# Substitutions in a minibinder against an Agrobacterium toxin

The target is the toxin component of an Agrobacterium toxin-antitoxin system.

Target sequence: MTWKIEYHSDFRTKVADIDPSLRHRIRSFLHEQVAALDDPRKIGANLGNYWRYWESGLRFICDIQDQKRSILVIEIGHLPKKSIAEP

Starting minibinder: HEGGEGGEEEEEDERKRLAALQRYNDYMWLMRFFKRYLRRARRDGSREEFARARRKFERDRQAALRVAEQFYADNPAPGFDAEARLREMRRAAR

Structure prediction before any mutation:
């Protein structure tokens, strides 16, 4: 069972303008890891009726729509760089 | 080993503080999305569609707030003022 990844209209253009290498990693994470799970909630942080994921220095907030079997990405933002300081 | 234990405890406390702050940031991000959506719904949608969206987001906000409250209760972070952050989160809903 595979979930459909959708992007809220606010971010369609923004996603298209992201650096191609970063965009590939984002798409791979969402389409190959998150969408491939029986329950995508298992690797996300719960925000009530929404879920947050991390990948490649970016934060995603998603609305998981069971009836449509789709995951709607409603917000994309960056992680604070200091929280990822190398040892 | 005494010094090592102190370093590990402070590192753990810092991780807890960061996680607690991240919960606050996640909530505020969600509120920004709701605000943007409602502005567009008010501008472009019917009064009924706007009212429906407003009611849905109030339920979604309350659910997110409850999760944050539970997270802070279950994961206390030394040096993090959860009550102050929760007051800010409750105010942001107005």
């Amino acid at each position: 069972m595979t979930w459909k990844i959708e992007y809220h209209s606010d971010f369609r253009t923004k996603v298209a303008d992201i650096d191609p290498s970063l965009r590939h990693r984002i798409r791979s994470f969402l389409h190959e890891q998150v969408a491939a799970l029986d329950d995508p909630r298992k690797i996300g942080a719960n925000l009530g009726n929404y879920w947050r994921y991390w990948e490649s220095g970016l934060r995603f907030i998603c609305d998981i729509q069971d009836q449509k079997r789709s995951i709607l990405v409603i917000e994309i933002g960056h992680l604070p760089k200091k929280s990822i300081a190398e040892p | 080993h005494e010094g090592g234990e102190g370093g590990e405890e402070e590192e753990e406390d810092e991780r807890k503080r960061l996680a607690a702050l991240q919960r606050y940031n996640d909530y505020m991000w969600l509120m920004r999305f709701f605000k943007r959506y409602l502005r567009r719904a008010r501008r472009d949608g019917s009064r009924e569609e706007f009212a429906r969206a407003r009611r849905k987001f109030e339920r979604d906000r309350q659910a997110a707030l409850r999760v944050a409250e539970q997270f802070y209760a279950d994961n206390p972070a030394p040096g993090f003022d959860a009550e102050a952050r929760l007051r800010e989160m409750r105010r942001a809903a107005r």

All structures and outcomes here were computed, and none was measured.

## 1. L30F

The L30F variant ranked level with the starting design, which remained the running best. Binder L30, in helix 1, had rested against target Y50 and I61. Phenylalanine kept only Y50, while nearby binder W29 and F33 gained contacts. The site seemed to tolerate a larger hydrophobic side chain without rewarding it.

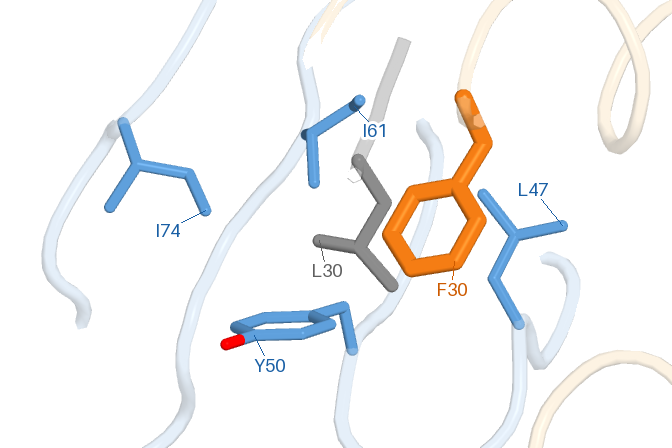
L30F, with the old side chain gray, the new one orange, and target L47, Y50, I61 and I74 blue. Only one of the repeated predictions is pictured each time, with dashes for its possible hydrogen bonds; the description keeps to bonds found in a majority of the models.

## 2. R40K

R40K left predicted binding essentially unchanged and was not kept. Arginine and lysine at this helix 1 position both formed a salt bridge with target D10, suggesting that either positive side chain could serve.

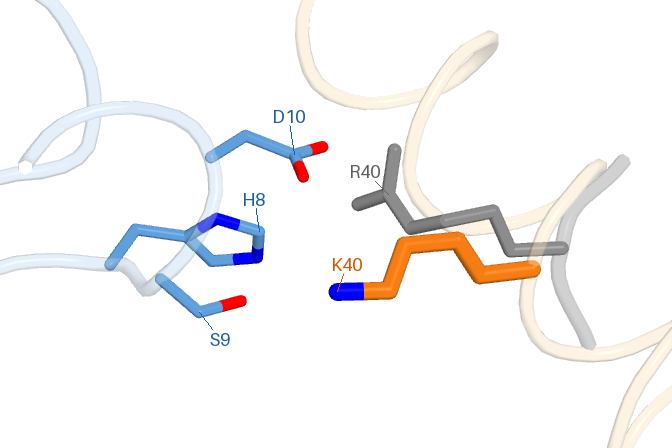
R40K beside target H8, S9 and D10.

## 3. K56V

With K56V, the design ranked about the same, and the running best stood. Binder K56, in helix 2, had hydrogen-bonded to target Y50, whereas valine made no lasting contact. That bond appeared dispensable.

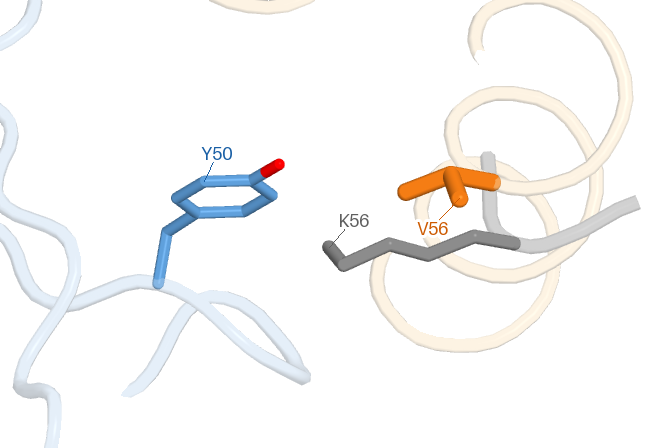
K56V near target Y50.

## 4. L30D

L30D was predicted to bind far worse and was dropped. The variant could not be placed reliably on the target, so its contacts were unknown. Leucine had lain against target Y50 and I61, and burying a charge among such side chains probably cost too much in lost interactions with water.

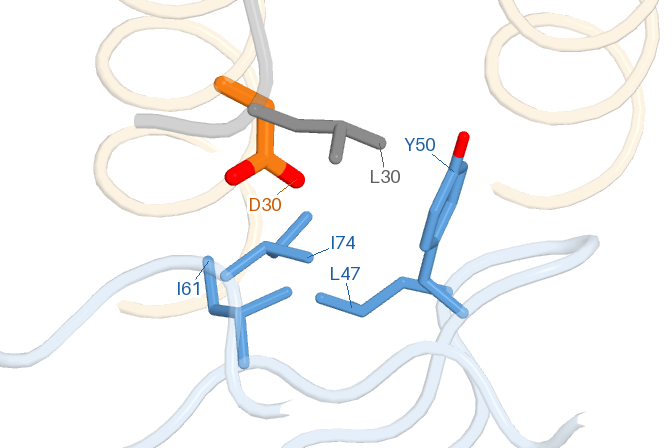
L30D laid onto the earlier design's pose, with target L47, Y50, I61 and I74.

## 5. L30Q, R36K, R59P and V67L

Together, binder substitutions L30Q, R36K, R59P and V67L ranked far worse and were discarded. No dependable complex emerged. Glutamine put a polar group in the hydrophobic position facing target Y50 and I61, and lysine replaced the arginine paired with target E75. Binder R59 and V67 had only grazed the target, but proline could have distorted helix 2. The loss could not be assigned to one substitution.

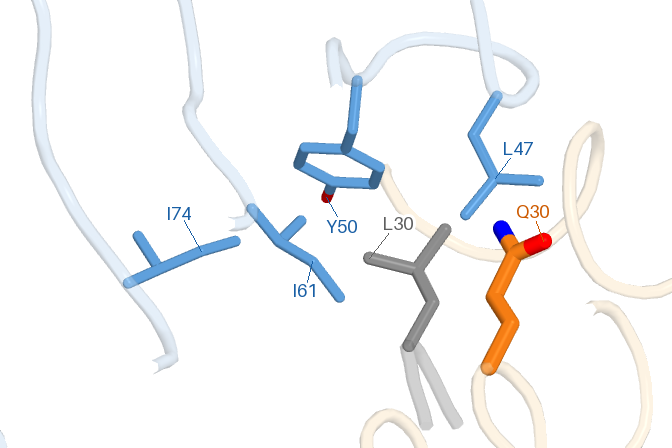
L30Q among target L47, Y50, I61 and I74.

## 6. D26Y, L30M, Y37N and D60L

The variant combining D26Y, L30M, Y37N and D60L also ranked far worse, leaving the running best intact. Its placement was uncertain. It removed the binder carboxylates that had formed salt bridges with target R52 and R59 (from D26) and hydrogen bonds with target N49 and Y50 (from D60). Either removal might have hurt, as might the accompanying substitutions.

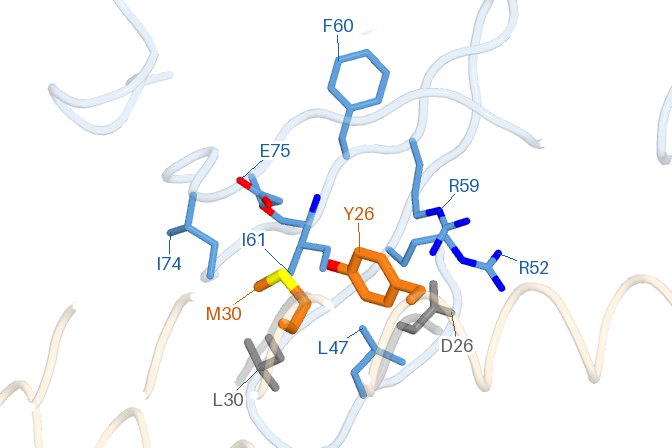
D26Y and L30M laid onto the earlier design's pose, near target L47, R52, R59 and I61.

## 7. F34M

F34M made little difference to the ranking and was not adopted. The binder's helix 1 phenylalanine had leaned on target Y50, which methionine only brushed. An aromatic ring seemed unnecessary here.

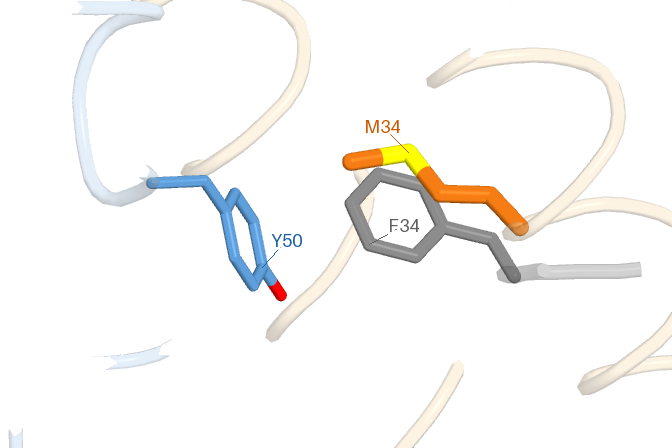
F34M next to target Y50.

## 8. D60W

Predicted binding worsened with D60W, so it was set aside. Binder D60 had hydrogen-bonded to target N49 and Y50. Tryptophan lay against Y50 without those bonds, and the pose shifted, bringing new helix 1 contacts but breaking the bond from binder K56 to target Y50. A small polar side chain probably fitted this spot more easily than a bulky ring.

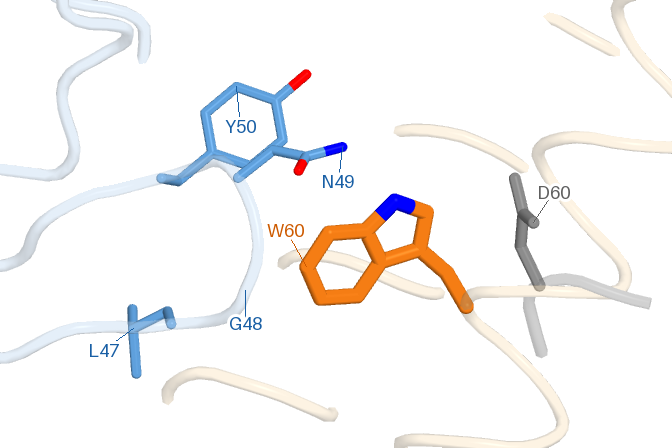
D60W with target L47, G48, N49 and Y50, the old binder laid onto the new pose.

## 9. N25D

N25D was predicted to bind better and became the running best. Binder N25, in helix 1, had scarcely reached target R59, while aspartate formed a salt bridge with it. Adding a complementary charge at nearly the same size likely explained the gain, even though binder R32 now also lay near that positive target residue.

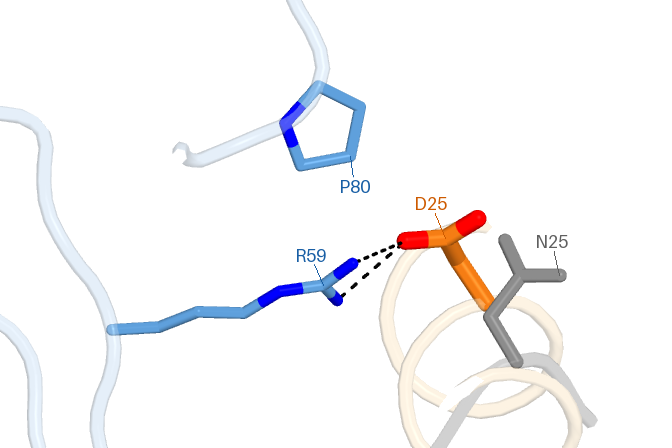
N25D beside target R59 and P80.

## 10. F34V, F57H, D60N and V67I

Adding F34V, F57H, D60N and V67I to the N25D design left its rank about the same, and none was retained. Binder V34 lost touch with target Y50, while binder H57 settled against it. The new asparagine hydrogen-bonded to the backbone of target N49 but not to Y50, and the isoleucine gave up valine's contact with target N46. Gains and losses may have cancelled.

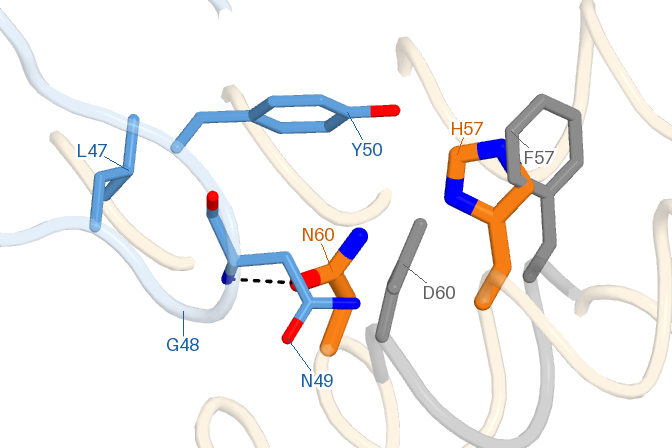
D60N and F57H with target L47, G48, N49 and Y50.

## 11. D26Y

On its own, D26Y ranked far worse than the running best and was rejected. Tyrosine preserved the contact with target L47 but lost the salt bridges to target R52 and R59, and binder L30 parted from target I61. This isolated substitution pointed to a strong preference for a compact, negative side chain facing those arginines.

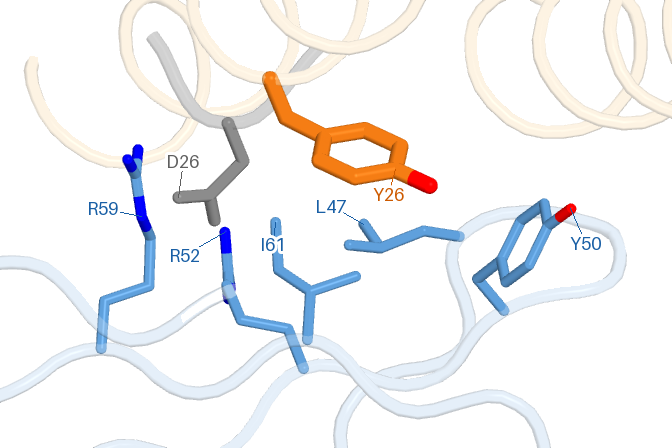
D26Y among target L47, Y50, R52, R59 and I61.

## 12. W29A

W29A ranked better and joined N25D in the running best. The helix 1 tryptophan had spread across target R59, F60, I61, E75, I76 and G77, while alanine touched only E75. Earlier in the helix, binder E14 gained a hydrogen bond to the backbone of target S83, and binder L18 met target P80 and K81. Removing bulk may have let the helix engage that loop, so a side chain's broad contact did not guarantee its value.

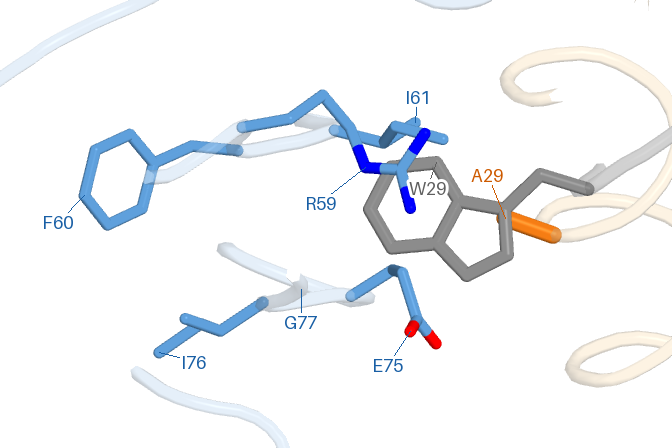
W29A facing target R59, F60, I61, E75, I76 and G77.

## 13. Y37E

Y37E was predicted to bind about as well as the running best, which stayed unchanged. The helix 1 tyrosine had skimmed target H8. Glutamate hydrogen-bonded to it but also sat near the negative target D10, so repulsion may have offset the new bond.

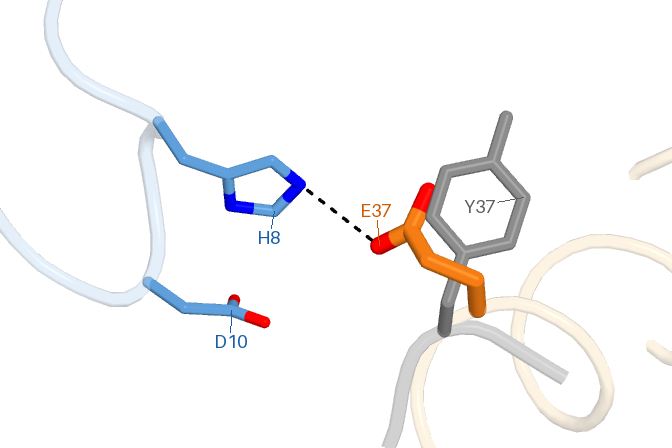
Y37E near target H8 and D10.

## 14. E88S

The ranking held steady with E88S, which was not carried forward. Neither side chain at this helix 3 position made a persistent target contact, consistent with the neutral result.

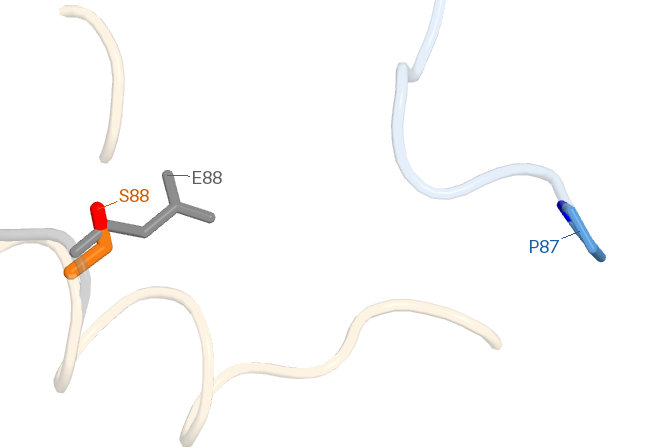
E88S with target P87.

## 15. L30F, R40N, F57L and D60L

A variant carrying L30F, R40N, F57L and D60L was predicted to bind far worse and was abandoned. Binder F30 kept target Y50 but lost target L47 and I61, and binder N40 could not form the salt bridge to target D10. Binder L60 touched target N49 and Y50 without hydrogen bonding. L30F alone had been neutral in the starting design, making the polar losses plausible causes, though none was isolated.

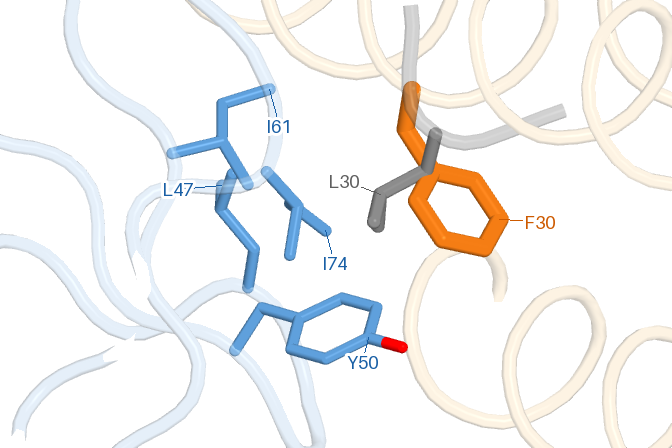
L30F with target L47, Y50, I61 and I74.

## 16. R23F, Y27F, F34L and Y37E

The combination of R23F, Y27F, F34L and Y37E ranked better and became the running best. All lay in helix 1. Binder R23 had hydrogen-bonded to the backbone of target N46 but sat near the positive target R52. Phenylalanine removed both interactions and nestled against target L47, which binder F27 touched lightly. Binder L34 maintained contact with target Y50, and binder E37 again bonded to target H8.

Trading charge repulsion for hydrophobic contact may have helped, but no single substitution could be credited. The gain came despite the loss of the salt bridge between binder D25 and target R59.

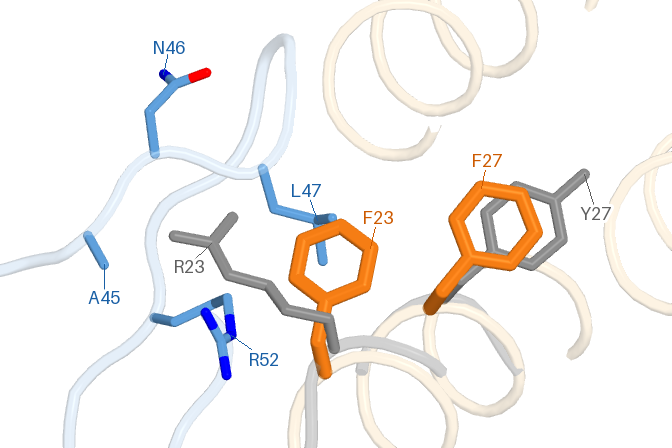
R23F and Y27F beside target A45, N46, L47 and R52.

## The final design

The overall best carried R23F, N25D, Y27F, W29A, F34L and Y37E. It ranked far better than the start, and its interface was predicted with confidence.

Final sequence: HEGGEGGEEEEEDERKRLAALQFYDDFMALMRFLKRELRRARRDGSREEFARARRKFERDRQAALRVAEQFYADNPAPGFDAEARLREMRRAAR

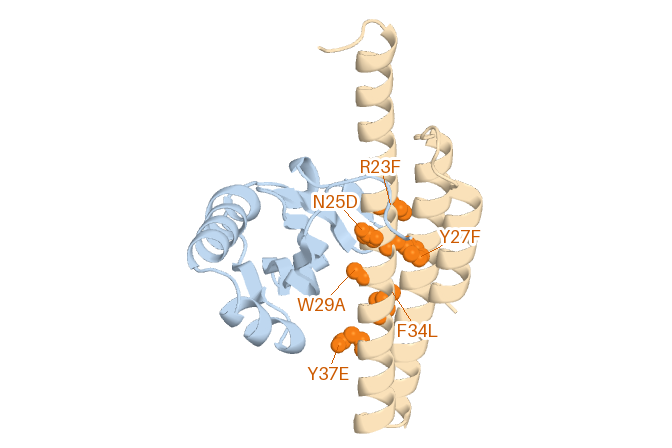
The final complex, with the target pale blue, the binder pale orange and side chains that differ from the start as orange spheres.

## What this target wants from a binder

The predictions favored an interface carried mainly by helix 1. Its clearest preferences were aspartate at binder position 26, paired with target R52 and R59, and a hydrophobic residue at 30, where leucine met target L47 and Y50. Aspartate was preferred to asparagine at 25. Alanine was preferred to tryptophan at 29, with binder E14, R17, L18, L21 and Q22 finally lining the target loop from L79 to S83. On helix 2, a small hydrogen-bonding residue at 60 suited target N49 and Y50.

Phenylalanines at binder positions 23 and 27 were favored as part of a group with L34 and E37. Position 34 accepted several hydrophobic side chains, 40 accepted lysine for arginine, and 56 could spare its hydrogen bond. The predictions argued against a negative charge at 30, a bulky ring at 29 or 60, and giving up the acid at 26.